Fitting an antibody to proline-rich loops

A surface made of loops rich in proline and threonine is awkward to grip. Proline offers a nonpolar ring but no backbone NH, while threonine and asparagine bring polar groups that are costly to bury without a partner. This was the problem posed by a DUF320 domain-containing protein from Streptomyces, and the binder was an antibody Fv. Every structure and outcome here is a computed prediction, untested by experiment.

Target sequence: MGKVLTTASTVTCGHVPEPPAGPPPVPPPPPPPVPGLIATSSTQKLKVLGEPVLVKSSLMGATIANCPNTGSPPTPCTSVLGVSSGESRKLRSGGFPVVLDRIGLTTNGSVPLPPVLTPAANQSKLSSE

Starting binder: VH: QVQLQESGPGLVAPSQSLSITCTVSGFSLTSSEVNWVRQPPGKGLEWLGMILHGGKAYYNSALKSRLSISKDNSKSQVFLKMNSLHTDDTARYYCARDKLWAMDYWGQGTTVTVSS VL: DIVLTQSPASLSASVGETVTITCRASGNPDYLLAWYQQKQGKSPQLLVYYATYLADGVPSRFSGSGSGTQYSLKINSLQPDDFGSYYCQHGFLEYTFGGGTKLEIK

A model of the two together, with the target as the first chain:
Amino acid sequence: MGKVLTTASTVTCGHVPEPPAGPPPVPPPPPPPVPGLIATSSTQKLKVLGEPVLVKSSLMGATIANCPNTGSPPTPCTSVLGVSSGESRKLRSGGFPVVLDRIGLTTNGSVPLPPVLTPAANQSKLSSE
Amino acid sequence: QVQLQESGPGLVAPSQSLSITCTVSGFSLTSSEVNWVRQPPGKGLEWLGMILHGGKAYYNSALKSRLSISKDNSKSQVFLKMNSLHTDDTARYYCARDKLWAMDYWGQGTTVTVSS
Amino acid sequence: DIVLTQSPASLSASVGETVTITCRASGNPDYLLAWYQQKQGKSPQLLVYYATYLADGVPSRFSGSGSGTQYSLKINSLQPDDFGSYYCQHGFLEYTFGGGTKLEIK
Repeated sequence: MGKVLTTASTVTCGHVPEPPAGPPPVPPPPPPPVPGLIATSSTQKLKVLGEPVLVKSSLMGATIANCPNTGSPPTPCTSVLGVSSGESRKLRSGGFPVVLDRIGLTTNGSVPLPPVLTPAANQSKLSSE
Repeated sequence: QVQLQESGPGLVAPSQSLSITCTVSGFSLTSSEVNWVRQPPGKGLEWLGMILHGGKAYYNSALKSRLSISKDNSKSQVFLKMNSLHTDDTARYYCARDKLWAMDYWGQGTTVTVSS
Repeated sequence: DIVLTQSPASLSASVGETVTITCRASGNPDYLLAWYQQKQGKSPQLLVYYATYLADGVPSRFSGSGSGTQYSLKINSLQPDDFGSYYCQHGFLEYTFGGGTKLEIK
């Protein structure tokens, strides 16, 4: 079961800087930067709490702002290239599966970790498989 | 060097529209986000909105119905439009470059006075 | 929406003193908190981002700290150039500022 994503959901890339080599610092480091924001949009008629649901096309080509993984290498994300997992098996909108709060994305960034993301759905009324 | 410069009308009548242009140099609008912030005389800072490098804009929810932010990447310009002006929209208006959810470079600002 | 409450609203201090300005958030900003200095008649300047990182060119006598809903800007060994107004800011999709703290010379 996953929560349905909408235009009110907070979807971020899962890319973070590679940890520095060596032993962990003492005292503990500050928390890692927030991953880059994926700017979603949707014209779907199905809504949760007044916000349209996301489908794959809501994410394809979406802008990613402030990905923290800067440098050469790695290269920060600036756009979504694909949705590899996280579409509902059962719930559709306009003939397309809705996207759930467990999602795999690919981006144009060259960060080391493939993301399996858990976005904040920001709603609890609608879930699907 | 990173620079931002605002250009606006100075004096505007109530109920009219405000248009301000932010011209940037030393960085590209195709890879950076830009914020708009205002400051009424003797008061604090108020965030108005942000435009992402891809063109989507986010707005202060209290002002959203009156605001529009757009840009022209090839001219290195960001535009702020505010409709239905009131006298309490009198302020200094800034544009500022976004970096990691903060504003690292600011323009000098332009003063807009809303008065009959 | 997160509301930021700065305290104190104003503060008088002498050169050489250490001062602390606080910013309390109505909900957890997850360290997405910045501090700005604004001198009279000038644009704001970034001091601290992500709660604890100093912006380029900011002297090490400035430091940011905090966790949860409580964040602070500390200024060690105040210099004459440090007097002015200070603002905290939070944001991820929509930004907000604290009400400001005016730091005046005693």

Residues are numbered sequentially along each chain, not by an antibody scheme. Each mutant was built from and compared with the template, meaning the best design so far.

The first mutant combined heavy-chain G54D with light-chain F92L and L93V. The glycine had grazed target T63, F92 had packed against target V34 and L37, and L93 against L37. For predicted binding, the combination was strongly detrimental. D54 hydrogen-bonded to target T63 and both smaller light-chain residues reached target T10, but position 92 lost V34 and L37. That lost packing may have outweighed the gains, though no edit could be blamed individually.

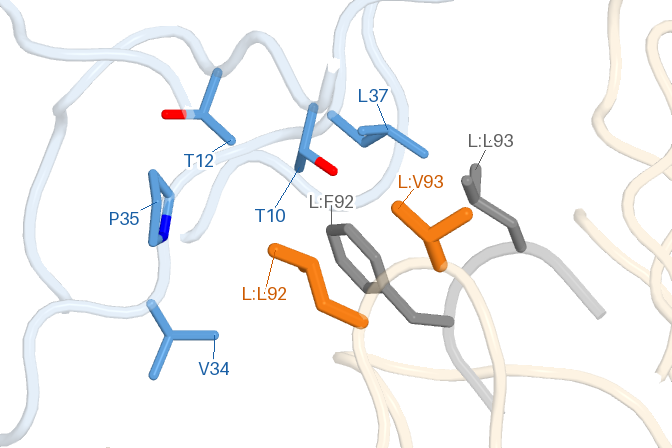
Light-chain F92L and L93V near target T10, V34 and L37, with old side chains gray, new ones orange and target residues blue. Dashes in these pictures mark polar contacts in a single prediction; the text goes by what most predictions agree on, which may be fewer bonds.

Heavy-chain G54S changed that same glycine beside target T63 on its own. The variant was predicted to be affinity-lowering. Serine only brushed target A39, while heavy-chain H53 gained contact with target A65. These contacts did not explain the drop; perhaps the loop needed glycine's backbone freedom.

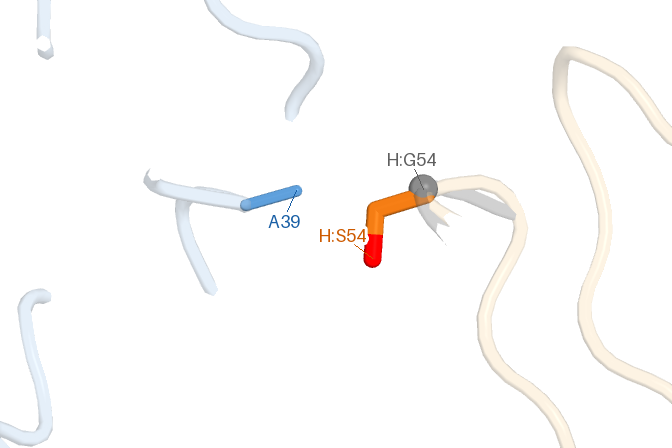
Heavy-chain G54S near target A39, with the old binder laid onto the new pose.

Heavy-chain D98F replaced an aspartate that hydrogen-bonded to target N66. As a result, much of the predicted affinity was lost. The model could no longer place the binder reliably, plausibly because a bulky ring did not fit this polar spot.

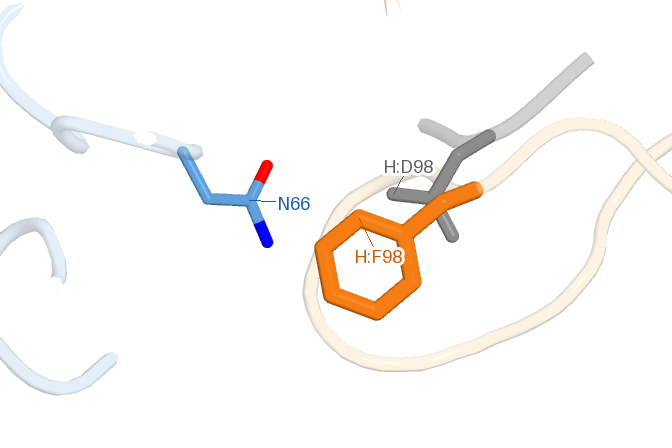
Heavy-chain D98F beside target N66.

Heavy-chain L52Y and Y58I came with light-chain F92S. L52 had rested on target A65, Y58 had skimmed target L37 and A39, and F92 had covered target V34 and L37. Following these edits, the binder was predicted to bind far more weakly. No dependable pose emerged. Crowding at A65 and the loss of phenylalanine's nonpolar surface were both possible causes.

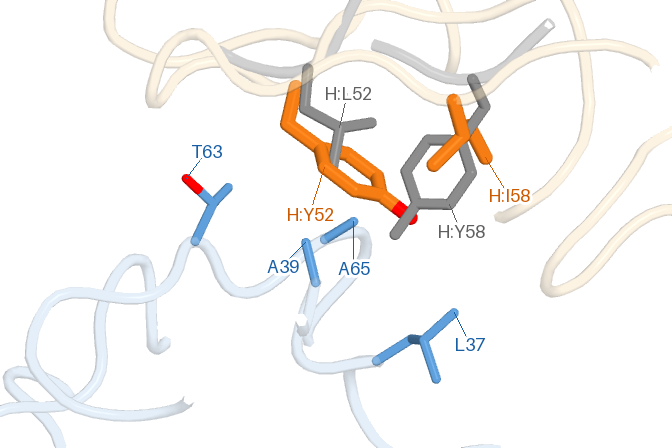
Heavy-chain L52Y and Y58I near target L37, A39, T63 and A65.

Heavy-chain E33R reversed the charge of a glutamate packed against target A65. Once it was introduced, the Fv became a much weaker binder in the model, with no settled pose. The site had no acidic side chain to welcome arginine, and its extra length may also have hurt.

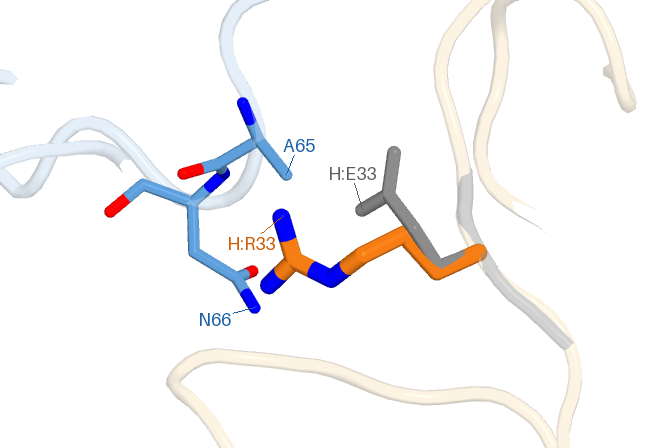
Heavy-chain E33R near target A65 and N66, with the variant laid onto the earlier pose.

Heavy-chain D98S and L100Y were paired with light-chain F92W. D98 and the backbone of L100 had hydrogen-bonded to target N66, L100 had also packed on N66 and P68, and F92 had lain against target V34 and L37. As far as predicted binding went, the set was highly detrimental. The binder's position became uncertain, and the larger rings may have overfilled the interface.

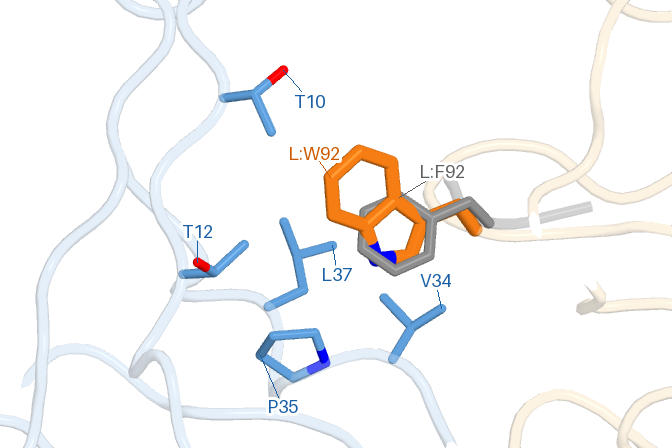
Light-chain F92W near target T10, V34 and L37.

Another mutant joined heavy-chain Y58V and D98E with light-chain L32I. The old residues had, respectively, grazed target L37 and A39, bonded to N66 and packed on V34. The variant was predicted to be sharply affinity-lowering, and gave no trustworthy pose. Glutamate keeps aspartate's charge and isoleucine keeps leucine's size, so altered reach or branching may have mattered, as might the missing tyrosine.

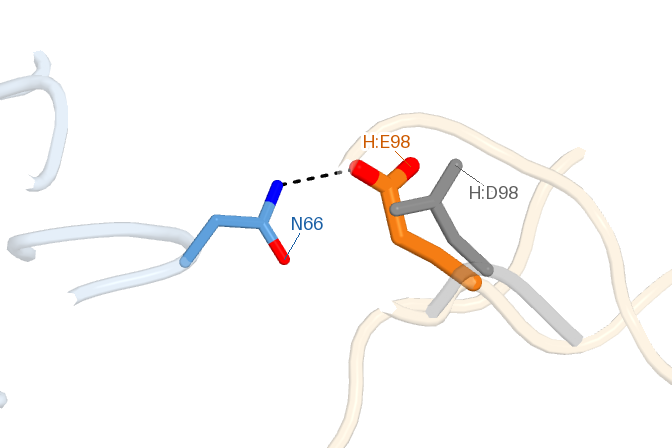
Heavy-chain D98E beside target N66.

Heavy-chain W101L shrank a tryptophan that spanned target L37, A65 and N66. A great deal of predicted affinity was lost as a result, along with any clear pose. Leucine is hydrophobic too, but probably could not bridge these loops as the broad indole ring had.

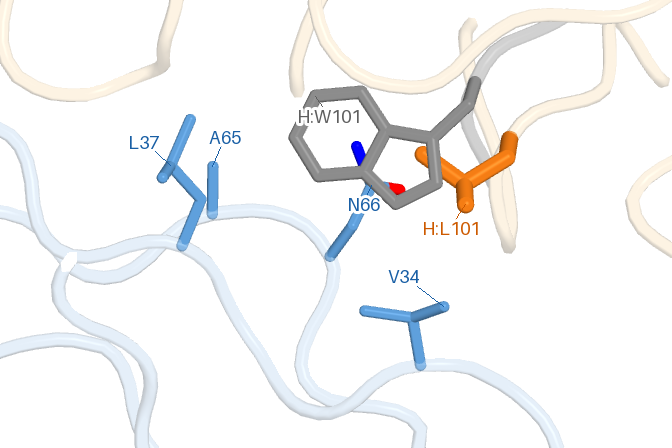
Heavy-chain W101L among target V34, L37, A65 and N66.

Light-chain Y31S removed a ring that lay against target P31. Following the edit, the binder was expected to bind about as strongly as before, and the template stayed. Serine made no lasting contact, and light-chain Y50 lost target P33. Aromatic rings generally pair well with proline, but these contacts seemed to contribute little.

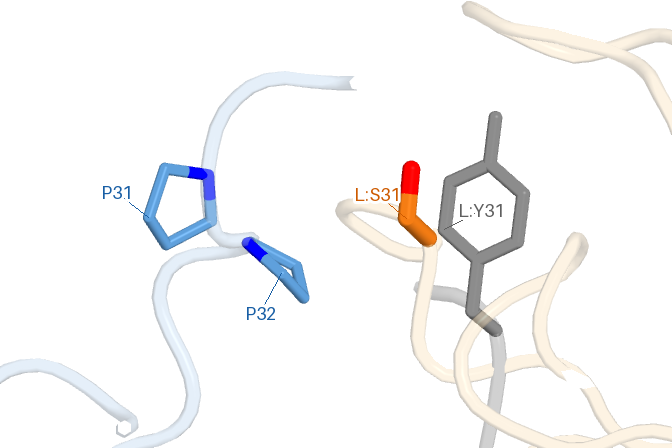
Light-chain Y31S near target P31 and P32.

Heavy-chain D98Y was combined with light-chain L32R and Y50R, replacing residues that met target N66, V34 and P33, respectively. With these edits in place, the Fv became a far weaker binder in the model and could not be positioned with confidence. Arginines seemed poorly matched to valine and proline, though bulk at position 98 could also have been responsible.

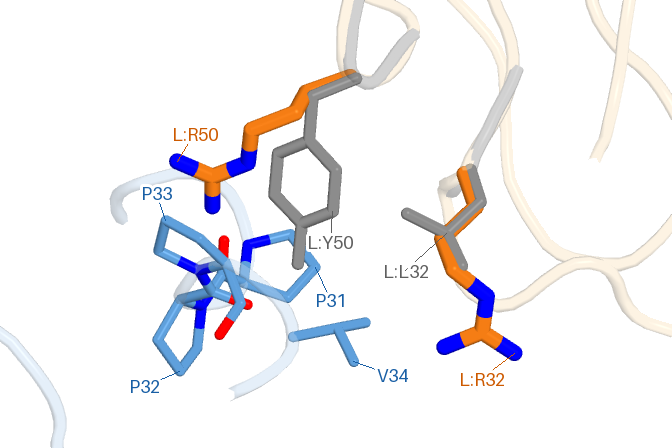
Light-chain Y50R and L32R near target P31 to V34, with the variant laid onto the earlier pose.

Heavy-chain D98S was then tried alone, again replacing the hydrogen-bond partner of target N66. For predicted binding, it was about neutral and was not kept. Serine had no steady contact, heavy-chain L100 stopped packing on target N66, and heavy-chain W101 lost target A65. The aspartate's bond thus appeared dispensable, suggesting that the larger replacements had struggled to fit.

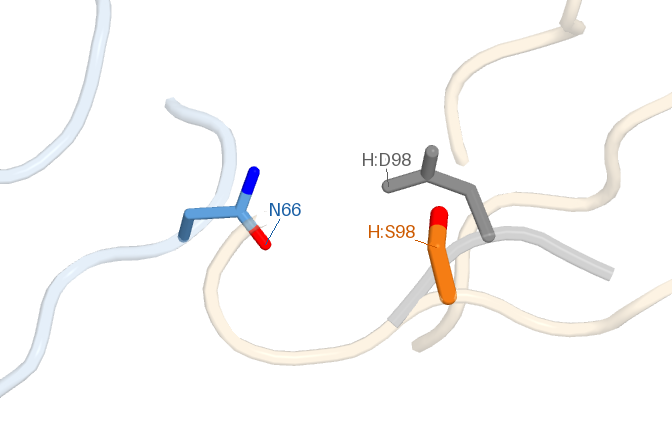
Heavy-chain D98S beside target N66.

Heavy-chain Y58A came with light-chain T52N and L93I. Y58 had brushed target L37 and A39, T52 had brushed P30, and L93 had packed on L37. The variant was predicted to be roughly affinity-preserving, leaving the template unchanged. A58 lost touch with the target, I93 kept L37, and light-chain N52 and Y31 took over P30 from light-chain Y53. Small gains and losses may have cancelled.

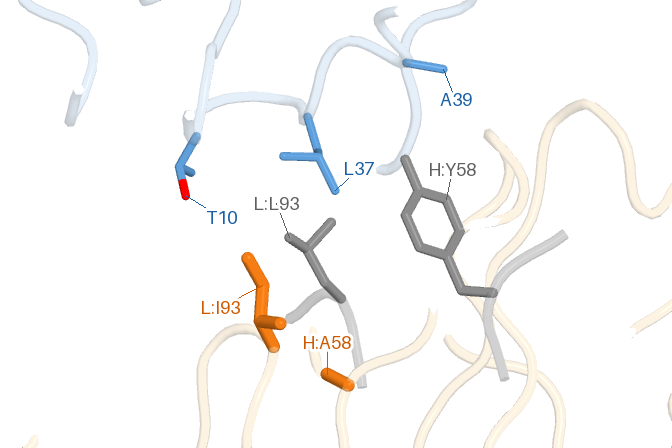
Light-chain L93I and heavy-chain Y58A near target T10, L37 and A39.

Heavy-chain K56N replaced a lysine that hydrogen-bonded to the backbone of target T40. Predicted affinity was gained, and this mutant became the template. Asparagine gave up that bond and only lightly touched target A39 and T63, so the contacts did not account for the gain. A short, neutral side chain may have been cheaper to hold there than a flexible, charged one.

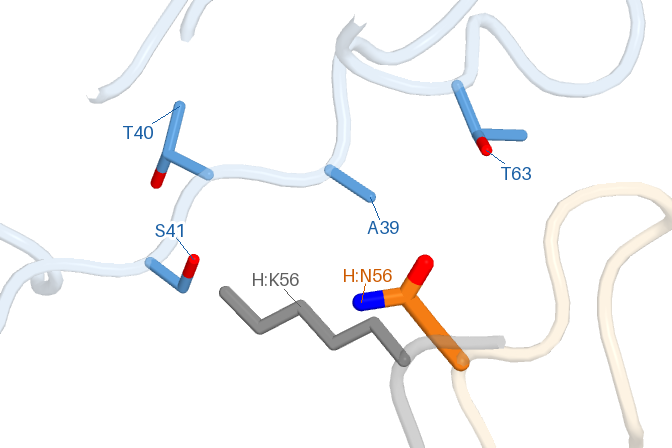
Heavy-chain K56N near target A39, T40 and T63.

Light-chain L54F, L93Q and Y95P were added to that template. L54 had made no steady contact, L93 had packed on target L37, and Y95 had just reached target N66. Following these edits, the binder was predicted to bind more strongly, and all three were carried forward. Q93 kept L37, while F54 and P95 stayed off the target. Heavy-chain N56 and Y58 now packed on target A39 and light-chain F92 reached T10, although heavy-chain L100 lost P68 and W101 lost A65. The interface may have reseated, but no single edit could take the credit.

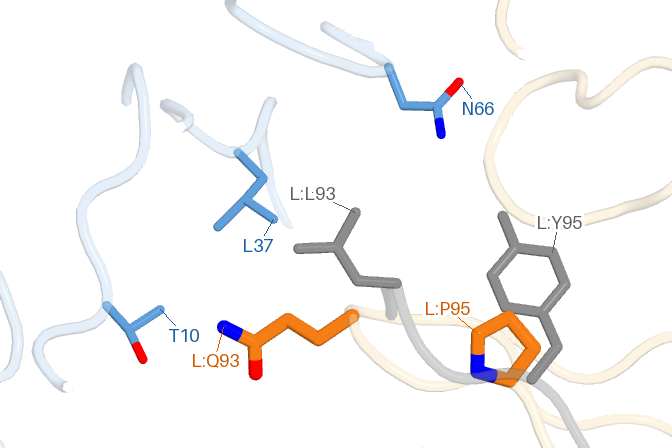
Light-chain L93Q and Y95P near target T10, L37 and N66.

Heavy-chain Y58S removed the ring now resting on target A39. Once it was introduced, the Fv became a weaker binder in the model. Serine made no stable contact, and heavy-chain L52 and N56 lost target A65 and A39, respectively. The tyrosine seemed to support its neighbours in this template, unlike earlier, when it had little contact and a mutant carrying alanine there held level.

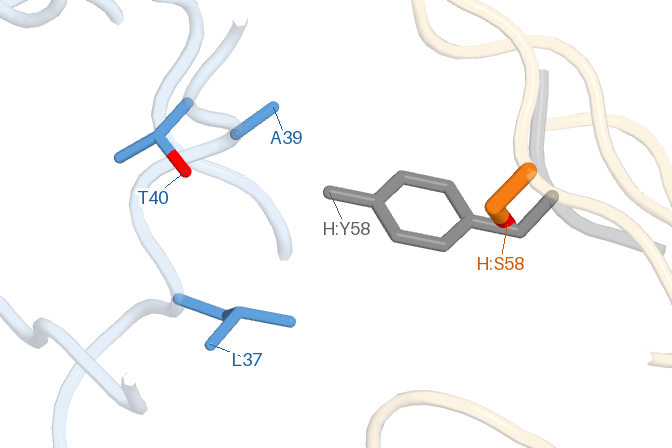
Heavy-chain Y58S near target L37, A39 and T40.

Heavy-chain W101L was revisited in this template, where the tryptophan touched target L37 and N66. For predicted binding, it was severely detrimental. Again no reliable pose appeared, suggesting that the large ring mattered even without its A65 contact.

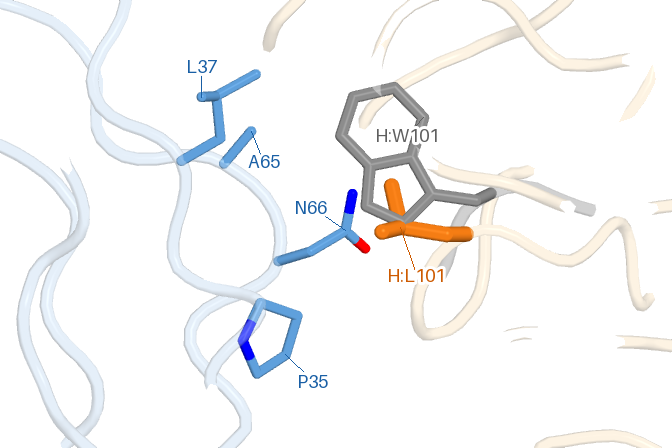
Heavy-chain W101L among target P35, L37, A65 and N66.

The best design carried heavy-chain K56N and light-chain L54F, L93Q and Y95P. It was predicted to bind better than the start, with moderate confidence in the modelled interface.

Final binder: VH: QVQLQESGPGLVAPSQSLSITCTVSGFSLTSSEVNWVRQPPGKGLEWLGMILHGGNAYYNSALKSRLSISKDNSKSQVFLKMNSLHTDDTARYYCARDKLWAMDYWGQGTTVTVSS VL: DIVLTQSPASLSASVGETVTITCRASGNPDYLLAWYQQKQGKSPQLLVYYATYFADGVPSRFSGSGSGTQYSLKINSLQPDDFGSYYCQHGFQEPTFGGGTKLEIK

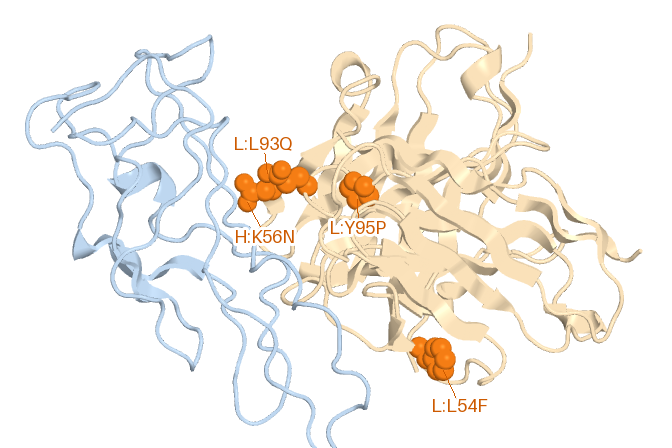
The final complex, with the target pale blue, the binder pale orange and side chains that differ from the start as orange spheres.

For this target, the predictions favor broad packing across V34, L37, A65 and N66. On the heavy chain, that means tryptophan at 101, glutamate over arginine at 33, a small polar residue at 98 and glycine at 54. Near target A39, they favor heavy-chain asparagine over lysine at 56, with tyrosine beside it at 58. Heavy-chain L52 and L100 and light-chain L32 and F92 look worth keeping for their nonpolar packing, though they were changed only in groups. Light-chain 31 and 93 appear more forgiving. The predictions argue against shrinking the tryptophan, crowding target N66, bringing arginine to this uncharged site or judging an edit by its hydrogen bonds alone.